# Substitutions in an antibody Fv against single-stranded DNA-binding protein

The target is single-stranded DNA-binding protein from Pseudomonadota, which protects exposed DNA during replication and repair.

Target sequence: MGLNKFLFTGNLTRDAEIASTTGDRARALIRLAVNDVWTDEQGQRHERANFFNITVWGSDAENAAKYLGKGSLIFVEGRLASTEWEKDGEKRYGTDLVATQIQYVDTKKPGSDNA

The site lies mostly on β-strands and mixes charged side chains with exposed aromatic rings. The starting Fv meets it mainly through CDR-H3 and CDR-L1.

Starting sequences: VH: QVQLVQSGAEVKKPGSSVKVSCKASGGSFSNSAIGWVRQAPGQGLEWVGSVIVRYGETNYARKFQGRVTITADKSSNIAYMELTSLRFEDTAVYYCARIKLEEVYGGLYEPHNFFDVWGQGTTVTVSS VL: QSALTQPPSASGSPGQSVTISCTGTYNDIWRYAFVSWYQQHAGKVPKLMIFEVSKRPSGVPDRFSGSKSGNTASLTVSGLQAEDEADYYCSSEDDGPGTWVFGGGTKLTVL

Structure prediction before any mutation:
């Protein structure tokens, strides 16, 4: 019995796109910028953008690709999934972020180049 | 339009070091990352490492970890790659190449995932 | 081997189509859309032809196209012309964000 959750609010850095299908299920990728803010020991405020790839499946993937363009603001809840693969005979390890729920907070149409 | 101009050819002895420069003009150096890619004679392209100028973040290929240092000087718009403990197999043309940082929203910048502008290359020859 | 796998050579006659494959791991190809393709004429510097699997930068002819399936990305050159004779390299992310790996390269010969 373990807790496995991530919660992000952030902006898409590119249009959400259908990346592939596995069997009959669509997969989309959301590239999300999430801003961190902290204060150091000397009282100075710092900001850092973090960029995350978030995997979306099924009808949520299709909706994301249809409605979420670059600059869209979303709230996303999901879970972390460990992954492994082999390269040059050695195991490699990664972590996938898989969305379970997405709130469309302020959408921008895909294909808009209003940079 | 962005241009990358590299320092001239170098001939070095095994065990020594080389420092190649890459000067950027015609664009925002601060909104760039500079990658280094080498090509041994008759061989393919091999990524060495990169620096994200805006954030000062570096990444190095595993093969070069511990022997390479990549830096950027914002005041001069010059990136540097220093490779130490040179071996004969380090003989190659060393390219610098730019990764653009694009403004996403509200002043946030995301690095692209490809090299859009390439320098002319710097030949480094390691011989005794 | 740490490089993405490409055939060492490919050839075609003018006007034909040629496809160059680029095979990697789950992380290199299937997981994210980070594949790019570079053209290098003999004695010249590389030039970006395709980014993010299938997108063309401004100035690249639409006869160059990219796709992927499973752990394999593909560059297709249709309407083959003499100036397409060059070496072609794929590239993708290796161990995580901000890292890269190249394919071994494919020498395209126009017959």
């Amino acid at each position: 019995m373990g807790l496995n959750k991530f919660l992000f609010t952030g902006n898409l850095t590119r249009d959400a796109e259908i990346a592939s299908t596995t069997g009959d299920r669509a997969r989309a990728l959301i590239r999300l910028a999430v801003n961190d803010v902290w204060t150091d020991e000397q009282g100075q405020r710092h900001e850092r953008a973090n960029f995350f790839n978030i995997t979306v499946w099924g009808s949520d993937a299709e909706n994301a690709a249809k409605y979420l363009g670059k600059g869209s603001l979303i709230f996303v809840e999901g879970r972390l999934a460990s992954t492994e693969w082999e390269k040059d005979g050695e195991k490699r390890y990664g972590t996938d972020l898989v969305a379970t729920q997405i709130q469309y907070v302020d959408t921008k149409k895909p294909g808009s180049d209003n940079a | 339009q962005v241009q990358l101009v590299q320092s001239g050819a170098e001939v070095k002895k095994p065990g020594s070091s080389v420092k190649v420069s890459c000067k950027a003009s015609g664009g925002s150096f601060s909104n760039s990352a500079i990658g280094w890619v080498r090509q041994a004679p008759g061989q393919g392209l091999e990524w060495v490492g990169s620096v994200i100028v805006r954030y000062g973040e570096t990444n190095y290929a595993r093969k070069f970890q511990g022997r390479v240092t990549i830096t950027a000087d914002k005041s001069s718009n010059i990136a540097y790659m220093e490779l130490t403990s040179l071996r004969f197999e380090d003989t190659a043309v060393y390219y610098c190449a730019r990764i653009k940082l694009e403004e996403v929203y509200g002043g946030l910048y995301e690095p692209h995932n490809f090299f859009d502008v390439w320098g002319q290359g710097t030949t480094v020859t390691v011989s005794s | 081997q740490s490089a993405l796998t490409q055939p060492p050579s490919a050839s075609g006659s003018p006007g034909q189509s040629v496809t160059i494959s680029c095979t990697g791991t789950y992380n290199d190809i299937w997981r994210y859309a980070f594949v790019s393709w570079y053209q290098q004429h003999a004695g010249k510097v590389p030039k970006l032809m395709i980014f993010e699997v299938s997108k063309r930068p401004s100035g690249v002819p639409d006869r160059f196209s990219g796709s992927k399936s499973g752990n394999t990305a593909s560059l297709t050159v249709s309407g083959l012309q003499a100036e397409d004779e060059a070496d072609y390299y794929c590239s993708s992310e290796d161990d995580g964000p901000g890292t890269w790996v190249f394919g071994g390269g494919t020498k395209l010969t126009v017959l």

Numbering is sequential along each chain. All structures are models, and all binding effects are predicted from them rather than measured. Each candidate is built on, and compared with, the best design so far, called the parent.

## 1. Heavy-chain Val104Asp / light-chain Phe34Asn

This variant is predicted to bind far worse. In the parent, heavy-chain Val104 of CDR-H3 rests against target Thr13, and light-chain Phe34 of CDR-L1 grazes target Arg14. With both made polar, no reliable binding geometry emerges, and neither substitution can be singled out.

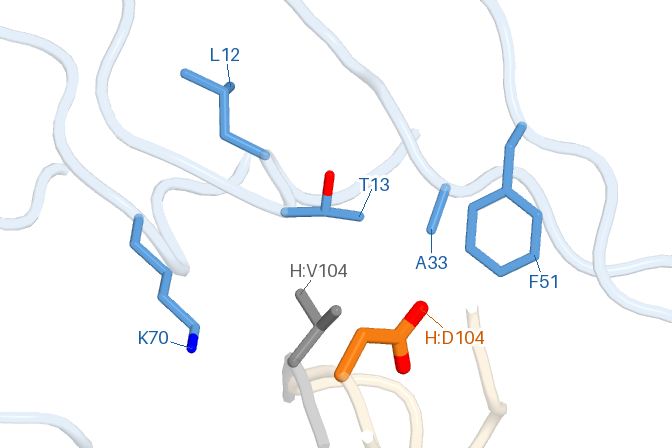
Heavy-chain Val104Asp near target Thr13, Phe51 and Lys70, with the old side chain gray, the new one orange and target residues blue. The close-ups each come from a single predicted structure, whose polar contacts are dashed; the description keeps to bonds found in a majority of the models.

## 2. Heavy-chain Tyr105Lys / light-chain Trp30Tyr

With this pair introduced, the prediction is improved binding. Heavy-chain Lys105 in CDR-H3 lies against target Asn11, as the tyrosine does in the parent. In CDR-L1, light-chain Tyr30 gives up contact with target Trp57, keeps the packing and backbone hydrogen bond to target Arg27, and adds another hydrogen bond to that arginine. The extra polar contact may help, but the two effects cannot be separated. Both substitutions carry forward.

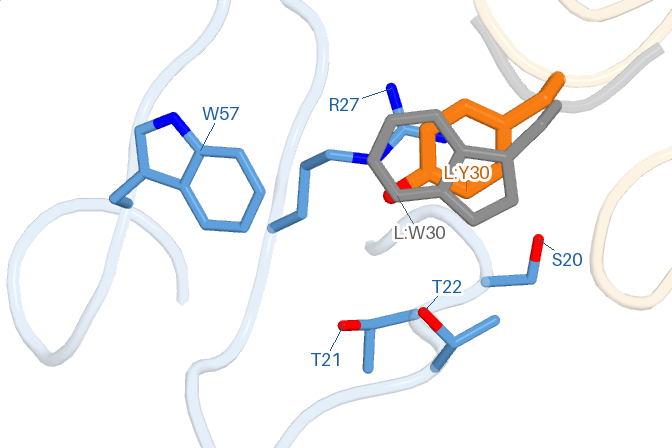
Light-chain Trp30Tyr near target Arg27 and Trp57.

## 3. Light-chain Asn27Met

If Asn27Met is made, the Fv is expected to bind far worse. Light-chain Asn27 in CDR-L1 sits against target Trp85. Methionine often suits an aromatic neighbor, yet this candidate cannot be placed on the target with confidence.

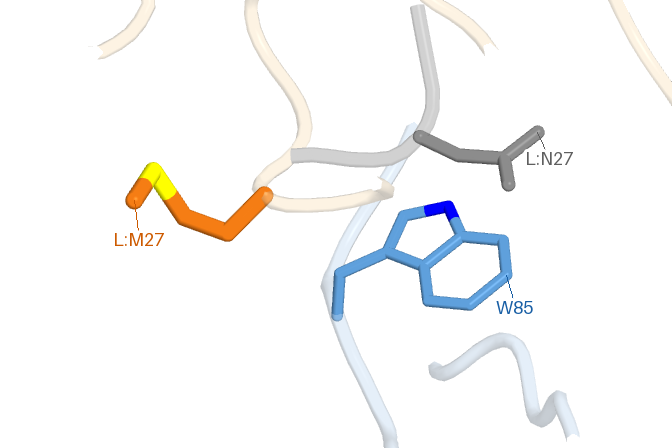
Light-chain Asn27Met beside target Trp85, with the variant laid onto the parent's pose.

## 4. Light-chain Tyr26Val/Tyr30Ser

Predicted binding for this pair: much worse. Light-chain Tyr26 contacts target Trp85 and hydrogen-bonds to target Asp96, whereas valine finds no lasting partner. Light-chain Ser30 still hydrogen-bonds to target Arg27 but no longer packs against it. The Fv shifts, suggesting that one or both rings help seat CDR-L1.

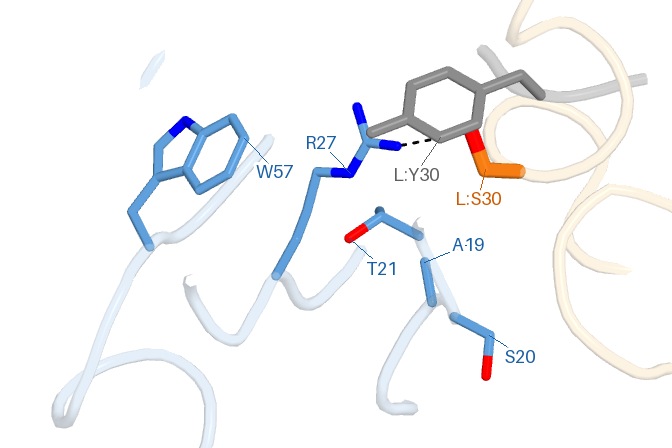
Light-chain Tyr30Ser near target Ser20, Thr21 and Arg27.

## 5. Light-chain Tyr32Phe

The Tyr32Phe variant is modelled to bind far worse. Without its hydroxyl, this CDR-L1 ring still touches target Asn53 but loses target Leu29 and the hydrogen bond to target Asp96. The Fv moves, and light-chain Tyr26 leaves target Trp85. The hydroxyl may help orient the ring on this partly polar surface.

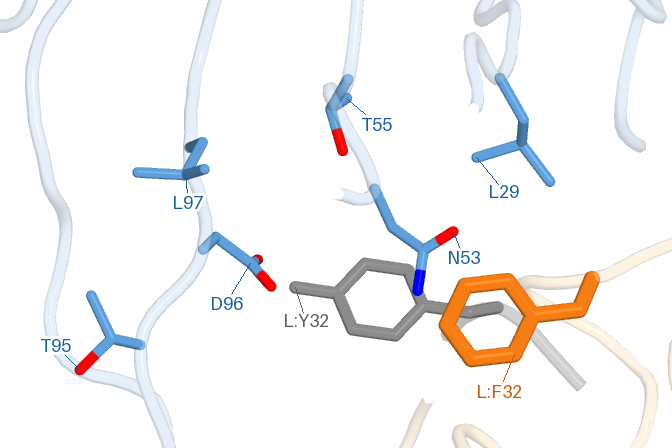
Light-chain Tyr32Phe near target Leu29, Asn53 and Asp96.

## 6. Light-chain Asn27Leu

With Asn27Leu introduced, the predicted verdict is severe impairment. Leucine is close in size to the asparagine that touches target Trp85, yet no dependable complex forms in the model. Together with the methionine result, this suggests that hydrophobic bulk cannot replace the amide.

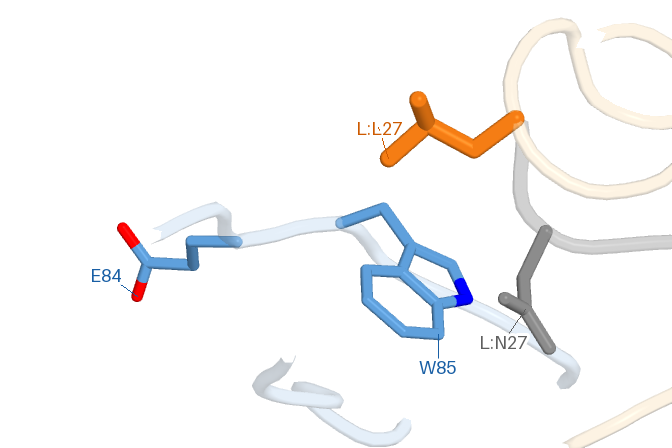
Light-chain Asn27Leu near target Glu84 and Trp85.

## 7. Heavy-chain Glu110Asp

If Glu110Asp is made, the Fv is predicted to bind better. The shorter CDR-H3 acid keeps every target contact: salt bridges to Arg14 and Arg31, a hydrogen bond to Thr13, and packing against Thr13, Arg31 and Phe51. New backbone hydrogen bonds join heavy-chain Glu103 to target Lys70 and heavy-chain Pro111 to target Arg14, perhaps because the loop can settle closer.

Light-chain Tyr32 loses its bond to target Asp96, so that bond alone is unlikely to explain candidate 5. Glu110Asp carries forward.

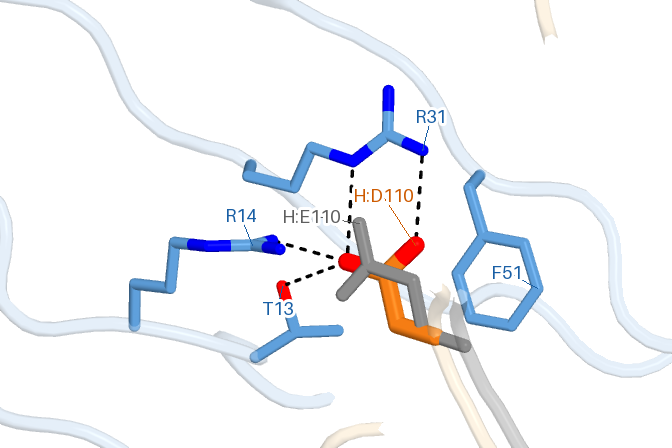
Heavy-chain Glu110Asp among target Thr13, Arg14, Arg31 and Phe51.

## 8. Light-chain Tyr30Trp/Ala33Phe

Computed binding for this pair: much worse. Light-chain Phe33 presses against target Ala19 and Leu29, where alanine only brushes Leu29. However, the Fv shifts, and light-chain Trp30 lacks the backbone hydrogen bond to target Arg27. Tryptophan makes that bond in the starting design, so crowding by the phenylalanine is plausible, though not isolated.

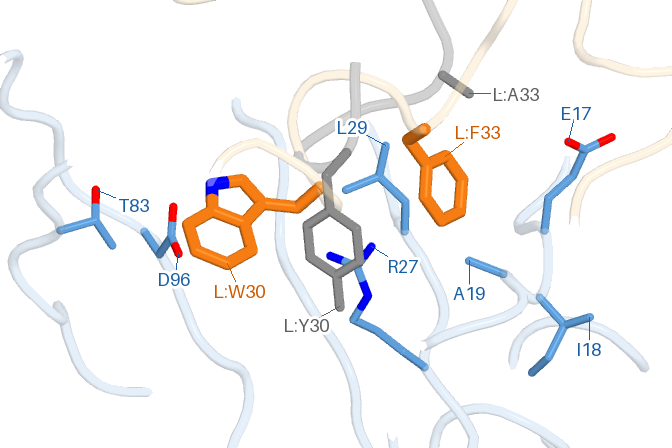
Light-chain Tyr30Trp/Ala33Phe near target Ala19, Arg27 and Leu29.

## 9. Light-chain Asn27Met

On the current parent, the Asn27Met variant is predicted to bind far worse. Methionine loses asparagine's contact with target Trp85 and holds no other. The Fv shifts, and light-chain Thr25 leaves target Trp85 and Lys87, suggesting that asparagine supports the surrounding loop.

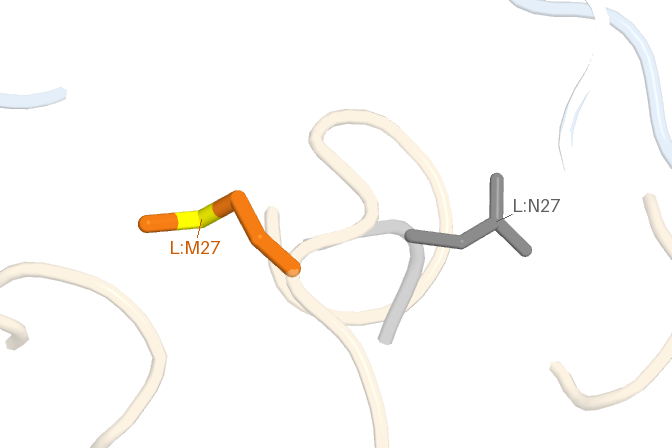
Light-chain Asn27Met, with the parent laid onto the new pose and no target residue near enough to draw.

## 10. Light-chain Ala33Thr

With Ala33Thr introduced, the prediction is essentially no change. This CDR-L1 residue still skims target Leu29 and now also target Glu17. The position seems to have room for a small polar group but gains little from it. The parent stays.

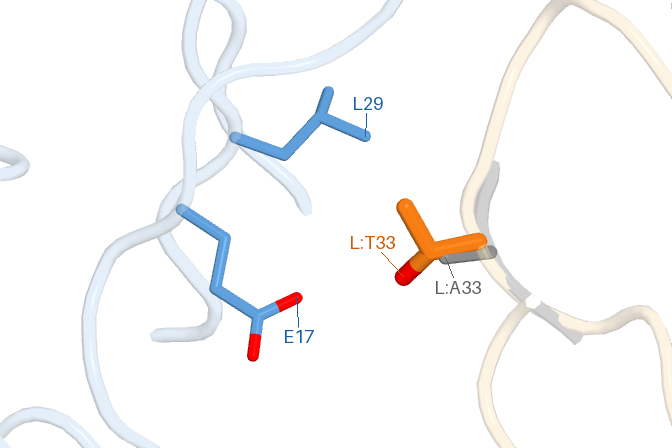
Light-chain Ala33Thr near target Glu17 and Leu29.

## 11. Heavy-chain Val104Trp/Asp110Thr

If both substitutions are made, binding is expected to be far worse. They put a large ring where valine meets target Thr13 and remove the charge paired with target Arg14 and Arg31. Either could disrupt CDR-H3, but the modelled complex is too uncertain to show how.

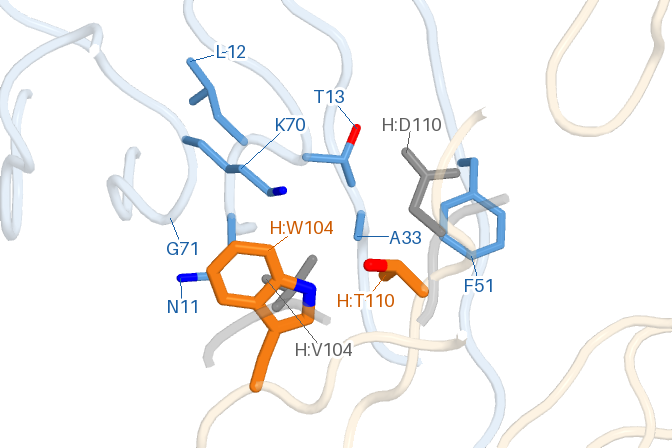
Heavy-chain Val104Trp/Asp110Thr near target Thr13, Phe51 and Lys70.

## 12. Light-chain Asp94Asn

Predicted binding for Asp94Asn: about steady. Neutralizing this CDR-L3 residue reduces its salt bridge with target Lys87 to a glancing contact. The bridge may contribute little, or new light-chain contacts with target Ser20 and Thr21 may compensate. The substitution is not kept.

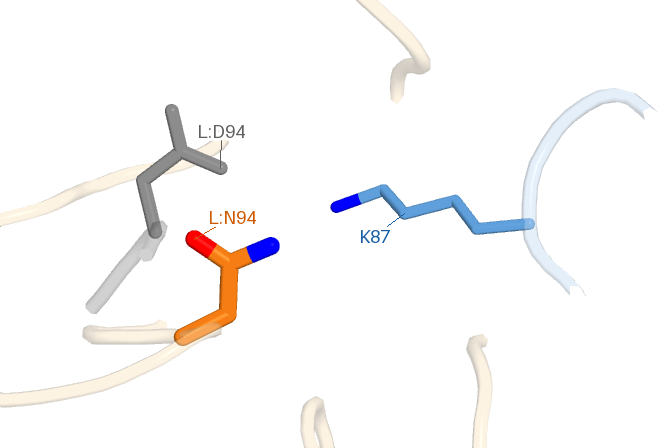
Light-chain Asp94Asn beside target Lys87.

## 13. Heavy-chain Asp110Trp / light-chain Tyr32Gln

This variant is computed to bind far worse. Heavy-chain Trp110 still reaches target Thr13 and Phe51 but forfeits both arginine salt bridges. Light-chain Gln32 trades packing against target Leu29 and Asn53 for a hydrogen bond to the latter. The Fv shifts, and the lost charge and lost ring may both contribute.

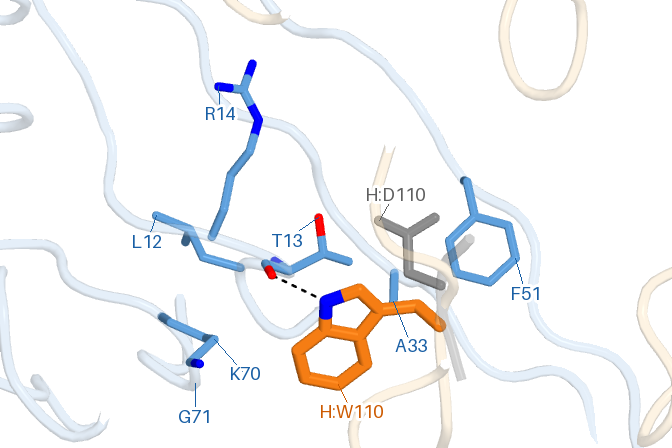
Heavy-chain Asp110Trp near target Thr13, Arg14 and Phe51.

## 14. Light-chain Arg31Leu/Tyr32Met

With this pair introduced, the prediction is a large impairment. In the parent, light-chain Arg31 forms a salt bridge with target Asp96 and hydrogen bonds with target Arg27 and Thr95, while light-chain Tyr32 covers target Leu29 and Asn53. Neither replacement holds a contact, and the Fv moves. Nonpolar, flexible side chains seem a poor match for this patch.

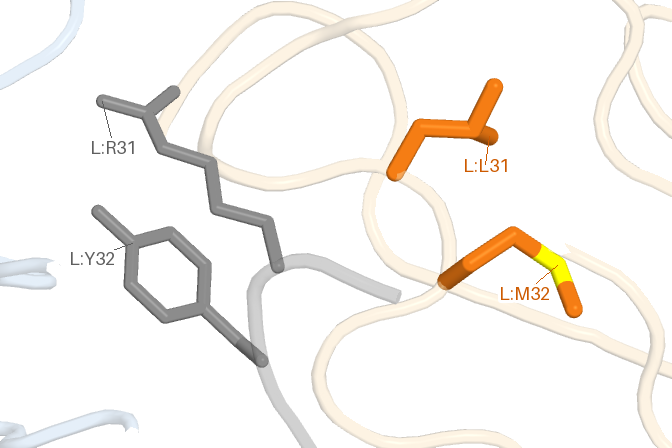
Light-chain Arg31Leu/Tyr32Met, with the parent laid onto the new pose and no target residue near enough to draw.

## 15. Light-chain Asn27Thr

If Asn27Thr is made, the Fv is predicted to bind far worse. Threonine loses the contact with target Trp85, and light-chain Thr25 comes away from target Trp85 and Lys87. Being small and polar is apparently insufficient, so asparagine's particular shape or hydrogen bonding may organize the loop.

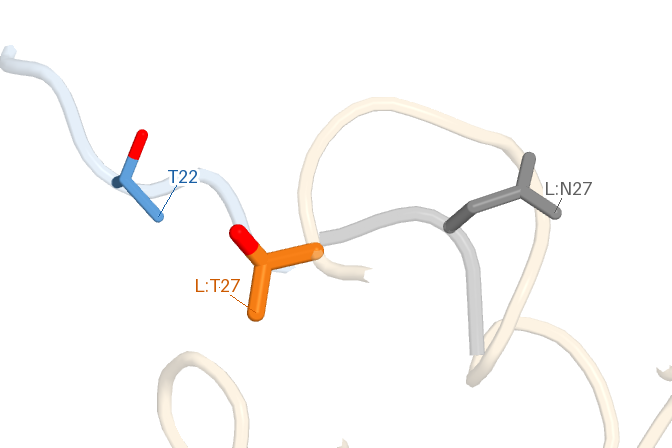
Light-chain Asn27Thr near target Thr22, with the parent laid onto the new pose.

## 16. Light-chain Glu52Arg

Predicted binding for Glu52Arg: improved. In CDR-L2, the glutamate pairs with target Arg14 but sits near the like-charged target Glu17. Arginine reverses this, bridging to Glu17 and lying against Arg14 despite their shared charge. Light-chain Tyr30 also gains contacts with target Thr21 and Thr22, including a hydrogen bond to the Thr22 backbone, while heavy-chain Pro111 loses its bond to target Arg14. Since one salt bridge replaces another, the added contacts may explain the gain. The substitution is kept.

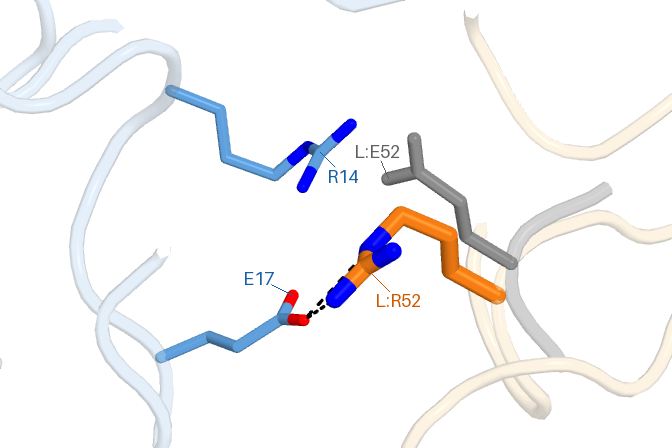
Light-chain Glu52Arg near target Arg14 and Glu17.

## Final design

The best design is candidate 16, carrying heavy-chain Tyr105Lys/Glu110Asp and light-chain Trp30Tyr/Glu52Arg. It is predicted to bind far better than the start, with a confidently modelled interface.

Final sequences: VH: QVQLVQSGAEVKKPGSSVKVSCKASGGSFSNSAIGWVRQAPGQGLEWVGSVIVRYGETNYARKFQGRVTITADKSSNIAYMELTSLRFEDTAVYYCARIKLEEVKGGLYDPHNFFDVWGQGTTVTVSS VL: QSALTQPPSASGSPGQSVTISCTGTYNDIYRYAFVSWYQQHAGKVPKLMIFRVSKRPSGVPDRFSGSKSGNTASLTVSGLQAEDEADYYCSSEDDGPGTWVFGGGTKLTVL

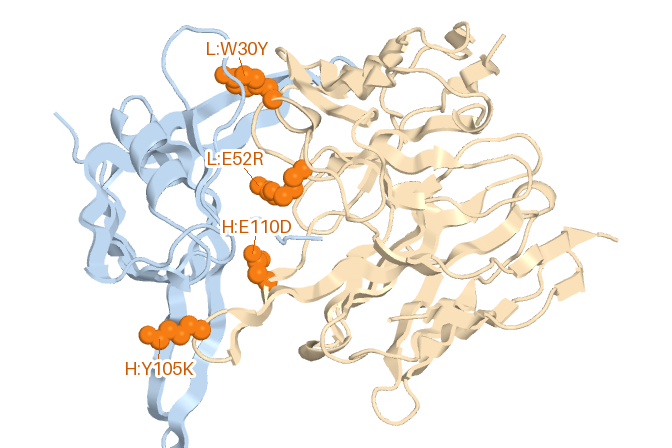
The final complex, with the target pale blue, the Fv pale orange and side chains that differ from the start as orange spheres.

## What this target wants from a binder

In CDR-H3, the predictions favor an acid at heavy-chain 110 facing target Arg14 and Arg31, with aspartate preferred to glutamate. At light-chain 52, they favor arginine paired with target Glu17.

In CDR-L1, they favor light-chain Asn27 against target Trp85 and light-chain Tyr32 against target Asn53. Light-chain Tyr26 and Arg31 at target Asp96, light-chain Tyr30 at target Arg27, and heavy-chain Val104 and Lys105 also belong to the favored design, though they are tested only in paired substitutions.

Light-chain 33 and 94 tolerate mild changes without predicted gain. The predictions argue against methionine, leucine or threonine at light-chain 27 and phenylalanine at light-chain 32. Less directly, they also disfavor stripping CDR-L1 of its rings, adding bulk at light-chain 33, or neutralizing heavy-chain 110.